Designing a nanobody against staphylococcal TRAP

The target is the signal transduction protein TRAP from Staphylococcus: MNLCHQDKLYKISENQDITIYKNNEWKTYTILKRIGHLETQTYCVLNYIKVLDDQTDVFESNFLNKDSHIKQLDGFVALRILRPKHPDNYYLIITLWESEAHFKMWCQSKQYQDSYRNTNILSQKQYNVIDPDISYRIKFNIA

The starting nanobody, numbered sequentially rather than by an antibody scheme, is: QVQLQESGGGLVQAGGSLRLSCAASGNISSILMVGWYRQAPGKEREFVAAIMNDGITGYADSVKGRFTISRDNAKNTVYLQMNSLKPEDTAVYYCASGGKRYWGQGTQVTVSS

Backbone model:
């Protein structure tokens, strides 16, 4: 599936792997977790997480073993948790929502705080596993 | 498994108010989110408002400031207070839960000009 944002070109192609075009580069990812289908007419959030070189097994174990209950949220459309196939160690989490409002409710929820955002409960452990200062998020509507 | 039942719909003049109720059945102390959706004739069902079990709320832009969602956990009931109603709010209103797996039957809201 190809996704375009008028100010910047983003393409997402899903076969057995996911390939993303961003900043004039193609990067390929192994799919670690898949929920729902990638669809147009959605609010898309790309969450790029820099994982420290020797901590990828810890990151994957902690992240994949947690049940976020995200499928119980109205307005949730899709999730992808992606391991990079290249050596930059930016994991990618894609979420699709019916609207920005649904995403904002998720971000404020206890389930998000426990699973994705609230590294403060595990802040020193997450700091020893990820680099939050160079991790980043991109949000846009898919037409 | 959750059963949902809406009530409180009706006919009201523009500028008026209605309060919708969504009663849930069974032992649902762990329902994460309840949402209100609406469908006008010939249109797709659209999001109106939602509330989490911890009280976090969200609203569609078209209803912000006019509608208020609330939850009474002891009664397993979610309310939608609709103020300053407009003819464009005319629709069948549905409540949903479980990631939109469970829906009520719907309640008609008609706003006359």
């Amino acid at each position: 599936m190809n996704l375009c944002h008028q100010d910047k070109l983003y393409k997402i192609s899903e076969n057995q792997d996911i390939t993303i075009y961003k900043n004039n580069e193609w990067k390929t990812y192994t799919i670690l977790k898949r929920i729902g289908h990638l669809e147009t007419q959605t609010y898309c959030v790309l969450n790029y997480i820099k994982v420290l070189d020797d901590q990828t097994d810890v990151f994957e174990s902690n992240f994949l073993n947690k049940d976020s209950h995200i499928k119980q949220l109205d307005g949730f459309v899709a999730l992808r948790i992606l391991r990079p196939k290249h050596p930059d160690n930016y994991y990618l989490i894609i979420t699709l929502w019916e609207s920005e409002a649904h995403f904002k409710m998720w971000c404020q929820s206890k389930q998000y705080q426990d699973s994705y955002r609230n590294t403060n409960i595990l802040s020193q452990k997450q700091y020893n596993v990820i680099d939050p200062d160079i991790s980043y998020r991109i949000k846009f509507n898919i037409a | 498994q959750v059963q949902l039942q809406e009530s409180g719909g009706g006919l009201v003049q523009a500028g008026g108010s209605l309060r919708l109720s969504c009663a849930a059945s069974g032992n649902i102390s762990s329902i994460l989110m309840v949402g209100w959706y609406r469908q006008a004739p010939g249109k797709e069902r659209e999001f109106v408002a939602a509330i989490m079990n911890d009280g976090i709320t969200g609203y569609a832009d078209s209803v912000k400031g006019r509608f208020t969602i609330s939850r009474d956990n002891a009664k397993n009931t979610v309310y939608l207070q609709m103020n300053s109603l407009k003819p464009e709010d005319t629709a069948v209103y549905y409540c949903a839960s479980g990631g939109k797996r469970y829906w009520g039957q719907g309640t008609q809201v008609t706003v006359s000009s």

Every structure and outcome here is a computed prediction, and none rests on a binding measurement.

1. What does L32->N + T57->Y do to the starting nanobody, our parent? Computed binding goes down. In the parent, L32 of CDR1 rests against the target's Q72, L73 and Q111, while T57 of CDR2 only grazes target M105. Asparagine may be a poor partner for L73, or tyrosine may be too bulky. The candidate has no reliable placement on the target, so its own contacts cannot tell us. The parent stays.

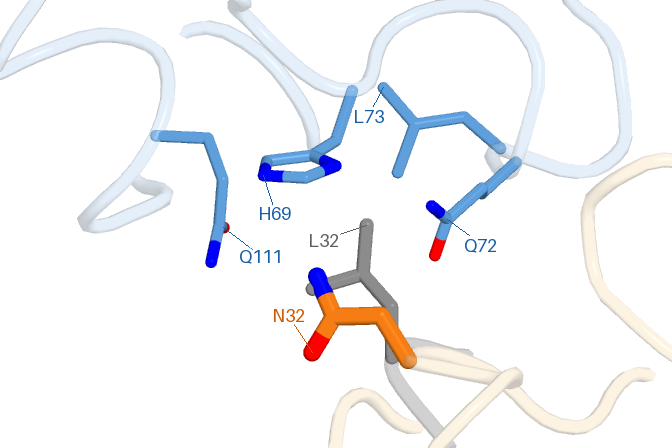
L32->N, overlaid on the parent's pose near target Q72, L73 and Q111, with the old side chain gray, the new one orange and target residues blue. Dashes in these pictures mark polar contacts in a single prediction; the discussion ignores those that don't recur across predictions.

2. How does I56->S + T57->V + A96->Y fare? It comes out behind in the prediction, with an uncertain pose. The binder's I56 lies against target M105 and Q108, and a small, polar serine would probably give up that nonpolar contact. Binder T57 and A96 merely brush target M105 and D74 respectively, though a tyrosine at 96 would need much more room than alanine.

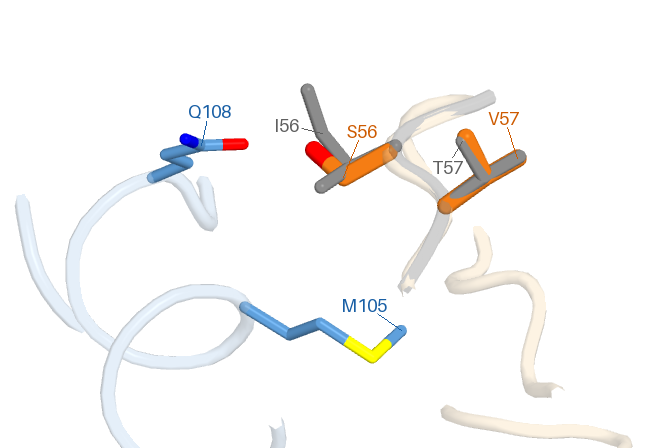
I56->S and T57->V, overlaid on the parent's pose beside target M105 and Q108.

3. Can CDR3 take a pair of serines, G98->S + G99->S? Computed binding falls. The parent's G99 uses its backbone to hydrogen-bond with target D74 and the backbone of Q72, while G98 skims K71, Q72 and D74. Glycine permits backbone shapes that other residues resist, so the serines may reshape the loop while offering little in return. No dependable pose emerges to confirm this.

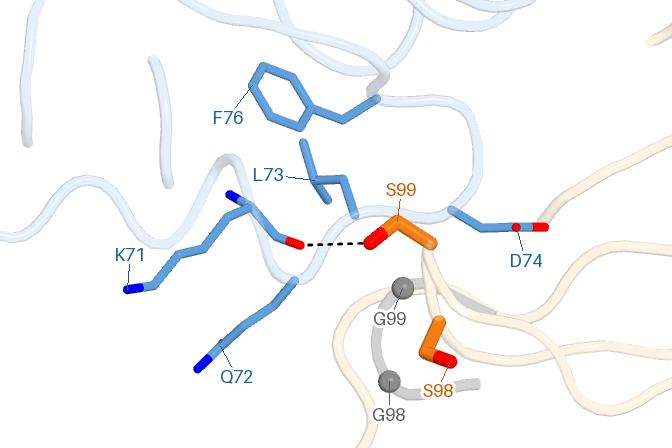
G98->S and G99->S with target K71, Q72, L73, D74 and F76.

4. What about M52->L + I56->V + G98->R? The parent stays ahead in the prediction. Its M52 in CDR2 touches target L73 and M105, and I56 meets M105 and Q108. Both replacements remain hydrophobic, although leucine is more branched than methionine and valine is shorter than isoleucine. Arginine at 98 is the most drastic change chemically, but with the candidate's placement unresolved, we cannot assign blame.

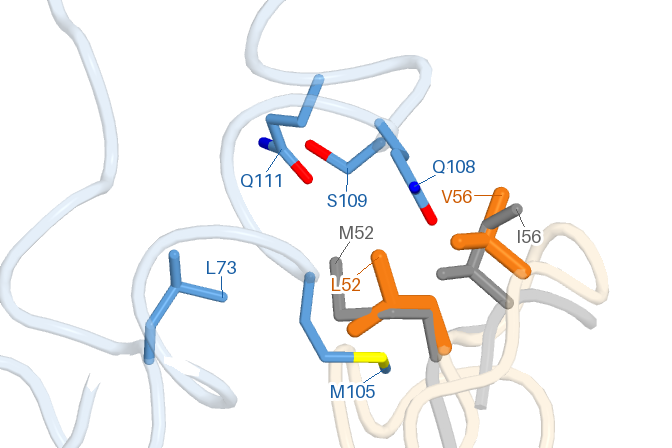
M52->L and I56->V near target L73, M105, Q108, S109 and Q111.

5. Suppose we introduce polar side chains with T57->Q + G58->E + G98->N? Computed binding drops, and the pose is doubtful. In the parent, T57 and G58 sit at the fringe of target M105, and G98 makes only glancing contact around target Q72. These slight contacts do not explain the loss. One possibility is that a glutamate is costly to tuck beside a nonpolar methionine.

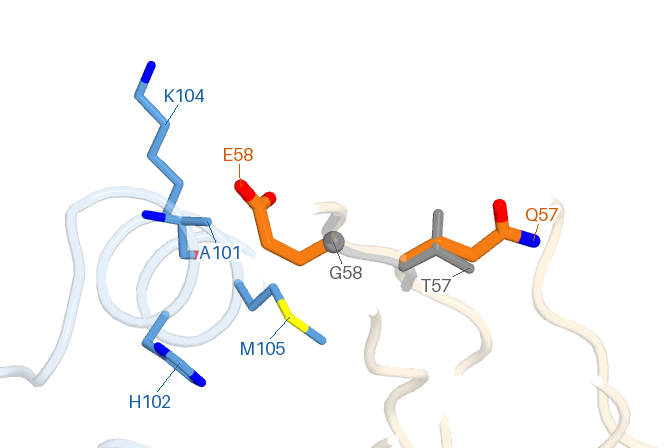
T57->Q and G58->E, overlaid on the parent's pose near target A101, H102, K104 and M105.

6. What happens with L32->N + I56->L? This candidate finishes behind in the prediction and cannot be placed with confidence. Asparagine again replaces the leucine that meets target Q72, L73 and Q111, while moving the branch at binder position 56 could alter the fit against target M105 and Q108. Two losses with N32 make it a suspect, though it has company each time.

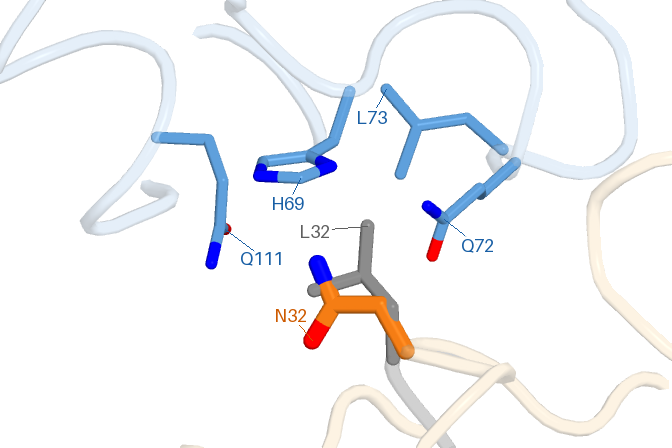
L32->N, overlaid on the parent's pose among target H69, Q72, L73 and Q111.

7. Is there room for G35->A + A50->M? Computed binding goes down. The parent's G35, in CDR1, makes a backbone hydrogen bond to target D74, and A50, in CDR2, sits against target M105. Small residues let the binder's backbone approach closely, so enlarging them could hold the two surfaces apart. That remains an inference, since the candidate finds no convincing pose.

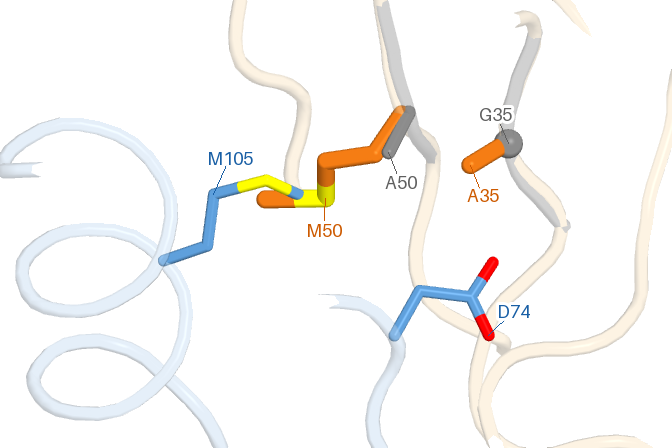
G35->A and A50->M, overlaid on the parent's pose by target D74 and M105.

8. Where does G98->S + K100->S leave us? Behind the parent in the prediction, and without a trustworthy pose. The binder's K100, in CDR3, forms a salt bridge with target E98, lies along both E98 and D74, and hydrogen-bonds to D74 through its backbone. Serine has neither the reach nor the charge for that bridge. This is a plausible cost, although the lightly engaged G98 changes too.

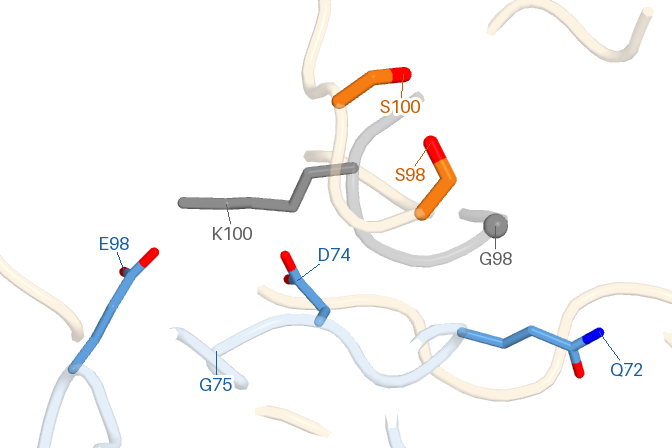
G98->S and K100->S with target Q72, D74, G75 and E98.

9. Now take A50->F + M52->L + G98->Y: what do the added rings bring? Computed binding declines. Binder A50 and M52 both meet target M105, with M52 also reaching L73. Phenylalanine suits a methionine chemically, but may not fit where alanine already makes contact. Tyrosine at 98 could likewise crowd the target's K71 to D74 stretch. The pose is too uncertain to separate these possibilities.

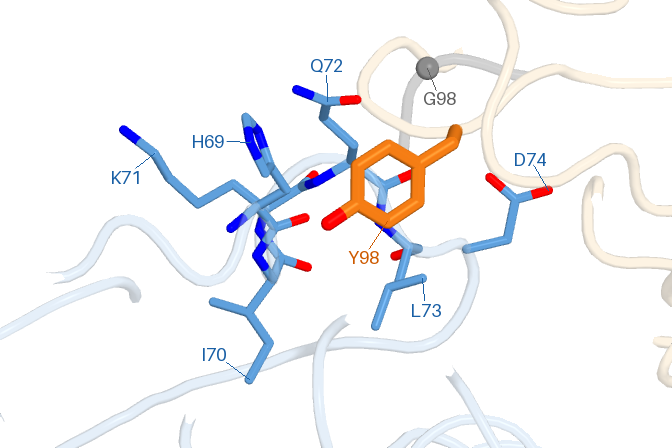
G98->Y, overlaid on the parent's pose along target H69 through D74.

10. What follows from M33->Y + D54->E + I56->V? The candidate comes out ahead in the prediction. In CDR1, Y33 keeps methionine's contacts with target L73, D74 and M105 and adds a hydrogen bond to H102. In CDR2, D54 hardly reached target S109 and K110, whereas the longer E54 hydrogen-bonds to the K110 backbone. V56 retains target M105 and Q108, while binder L32 loses touch with Q111. The new hydrogen bonds may explain the gain, but neither is tested alone. All three mutations pass into the new parent.

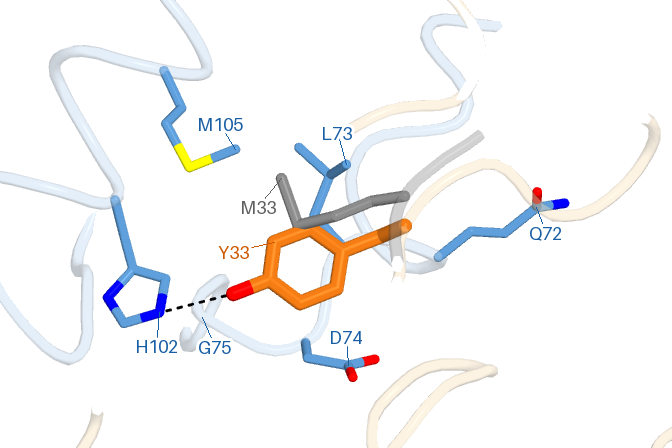
M33->Y with target Q72, L73, D74, G75, H102 and M105.

11. How does this parent respond to E54->S + K100->N? Computed binding falls sharply, and the pose becomes unreliable. Binder E54 supplies the hydrogen bond to the target's K110 backbone, and K100 the salt bridge to target E98. Both replacements are shorter and neutral, so the candidate probably gives up polar anchors in CDR2 and CDR3 at once.

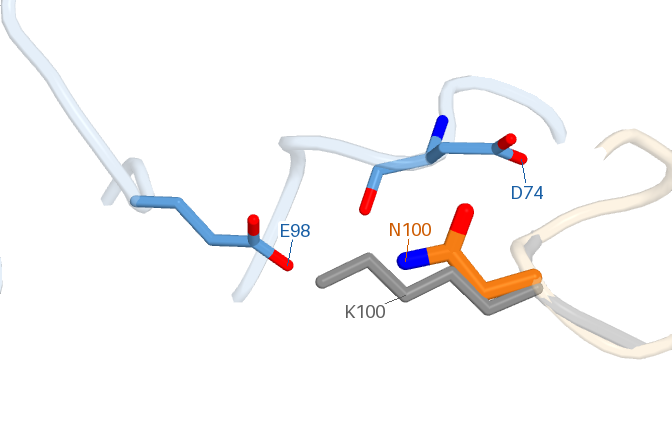
K100->N, overlaid on the parent's pose near target D74 and E98.

12. And if the positive charges are rearranged by G98->R + K100->R + R101->L? The candidate lands far behind in the prediction, with no clear placement. Arginine could in principle replace the binder's K100 opposite target E98, but its broad, flat tip has a different geometry. The parent's G98 only brushes target Q72 and D74, and R101 has no steady target contact, so a change in the shape of CDR3 is another possible cause.

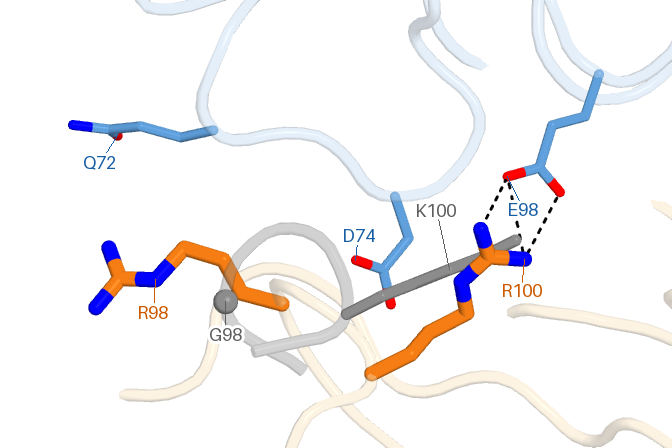
G98->R and K100->R with target Q72, D74 and E98.

13. What is the effect of S97->D + G98->I in CDR3? Computed binding goes down steeply. Both original residues lightly touch target D74, and G98 also skims Q72. Aspartate would bring a negative charge near the acidic D74, while isoleucine would restrict a flexible backbone. Either could be disruptive, but there is no secure pose in which to check.

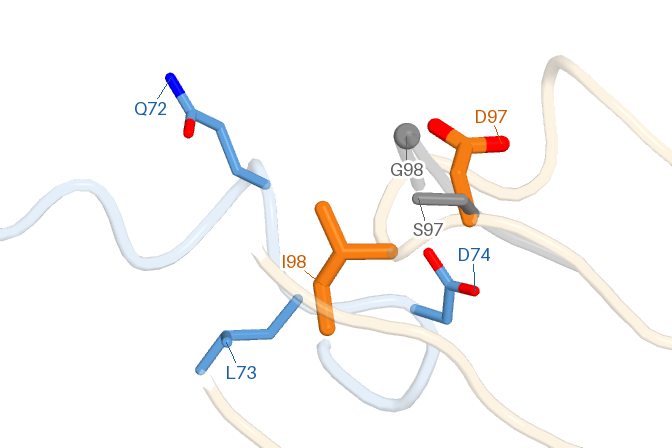
S97->D and G98->I, overlaid on the parent's pose beside target Q72, L73 and D74.

14. What do we get from Y33->Q + E54->M + V56->L? A large drop in computed binding, and an unsettled pose. The parent's Y33 contacts target L73, D74 and M105 and hydrogen-bonds to H102, and glutamine lacks its ring. Methionine cannot reproduce glutamate's hydrogen bonding to the target's K110 backbone, and leucine adds bulk where V56 meets target M105 and Q108. This result alone cannot tell us which matters.

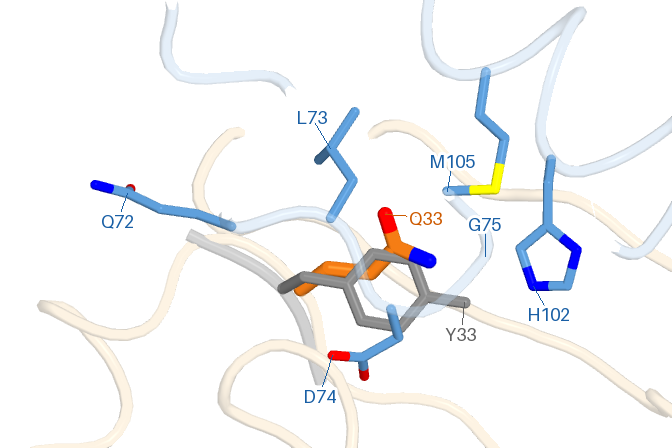
Y33->Q among target Q72, L73, D74, G75, H102 and M105.

15. How about Y33->Q + A96->S? Computed binding goes up. Q33 gives up tyrosine's contacts with target L73, M105 and H102, but stays against D74 and hydrogen-bonds to its backbone, a job that suits an amide. Binder S96 grazes D74 just as alanine did. The new bond may contribute, though the two mutations cannot be credited separately. Since Q33 works here, the preceding loss more likely involves M54 or L56. Q33 and S96 are carried forward in the new parent.

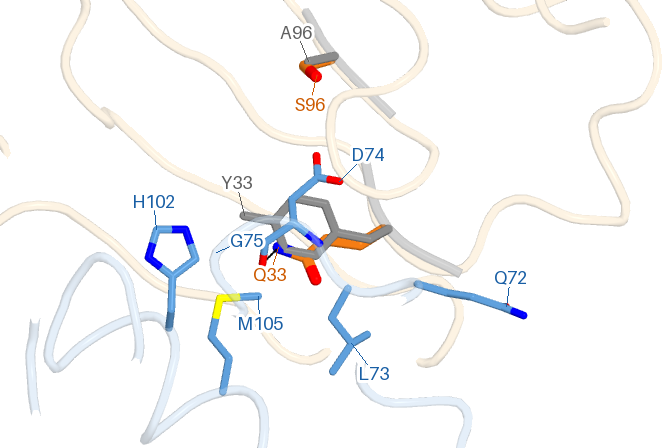
Y33->Q and A96->S near target L73, D74, H102 and M105.

16. What does G58->Y + K100->R make of this parent? A candidate that trails far behind in the prediction and lacks a credible pose. Tyrosine adds a large ring where binder G58 only just meets target M105. Arginine preserves the charge of K100, but perhaps not its fit along target D74 and into the salt bridge with E98. Both R100 candidates lose heavily, each with other mutations aboard.

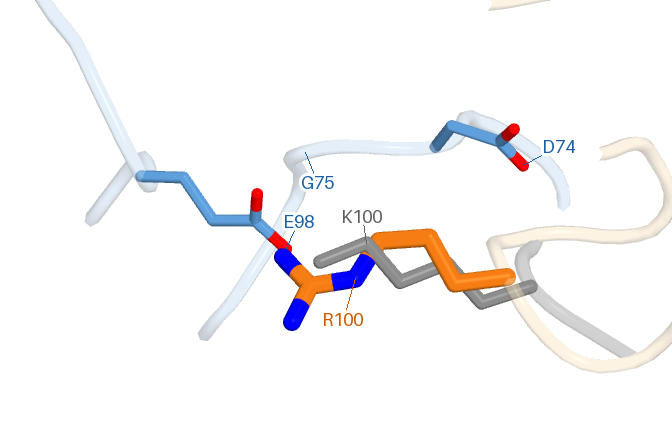
K100->R, overlaid on the parent's pose by target D74, G75 and E98.

17. What comes of L32->T + G99->L? This pair comes out ahead in the prediction. Binder L32 lay against target Q72 and L73, whereas T32 only brushes Q72. Meanwhile, L99 trades glycine's backbone hydrogen bonds for close contact with target Q72, L73 and D74. Leucine in CDR3 thus seems to take over nonpolar contact that CDR1 gives up, which serine at 99 could hardly offer. There are possible costs: binder K100 loses its backbone hydrogen bond to D74, and framework K64 now lies near the like-charged target K104. Both mutations join the parent.

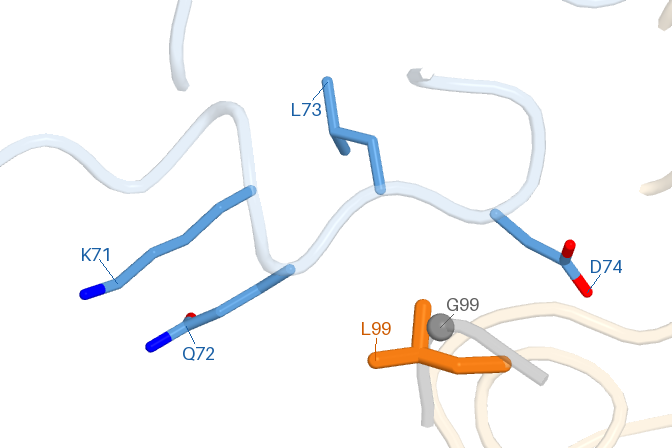
G99->L with target K71, Q72, L73 and D74.

18. What is the result of A50->M + L99->I? Computed binding drops a long way, and the placement becomes uncertain. Methionine again enlarges the small binder residue facing target M105. Isoleucine is as hydrophobic as leucine, but branches nearer the backbone and may fit target Q72, L73 and D74 less well. Either mutation could be responsible, and the parent is kept.

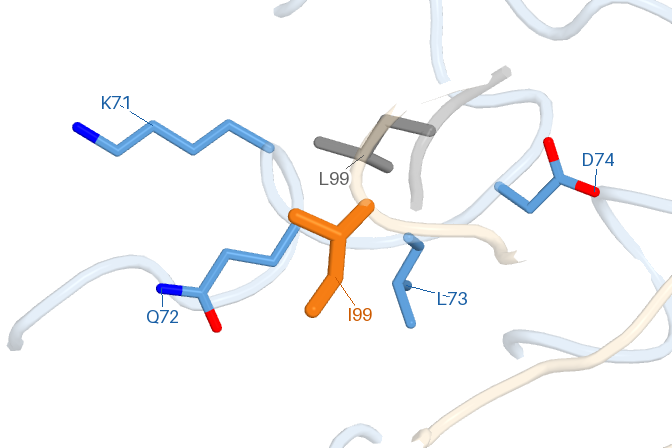
L99->I beside target K71, Q72, L73 and D74.

The best design overall is candidate 17, which carries L32->T + M33->Q + D54->E + I56->V + A96->S + G99->L. It comes out far ahead of the start in the prediction, with a moderately confident interface.

Its sequence is: QVQLQESGGGLVQAGGSLRLSCAASGNISSITQVGWYRQAPGKEREFVAAIMNEGVTGYADSVKGRFTISRDNAKNTVYLQMNSLKPEDTAVYYCSSGLKRYWGQGTQVTVSS

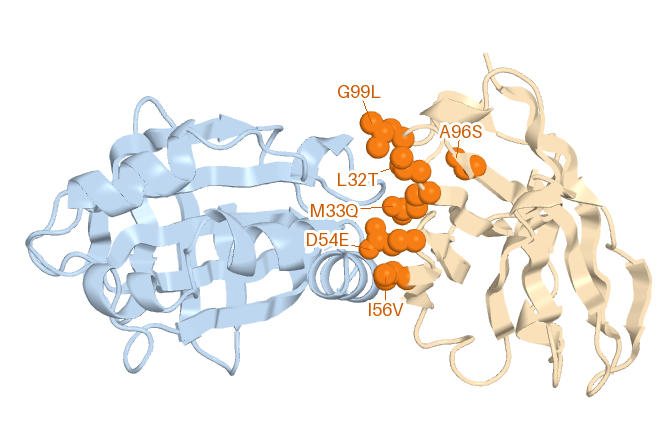
The whole final complex, with the target pale blue, the binder pale orange and side chains that differ from the start as orange spheres.

So what does this target want from a binder? Along the target's Q72, L73 and D74, the predictions favor a leucine at binder position 99, paired with the smaller T32, and a glutamine at 33 to hydrogen-bond with the D74 backbone. Lysine at 100 supplies the salt bridge to target E98. Around target M105, they favor nonpolar side chains of modest size: A50, M52 and V56, with M52 also reaching S109 and V56 reaching Q108. Framework F47 rests on target H102, and glutamate at binder position 54 lies against S109 and K110, reaching the K110 backbone.

The predictions argue against replacing the binder's G98 or K100, enlarging A50, T57 or G58, or putting asparagine at 32 or leucine at 56. Every candidate with such a change falls behind, although none tests it alone. Like charges also remain close, binder D61 near target E100 and binder K64 near target K104, and whether relieving them would raise computed binding is untested.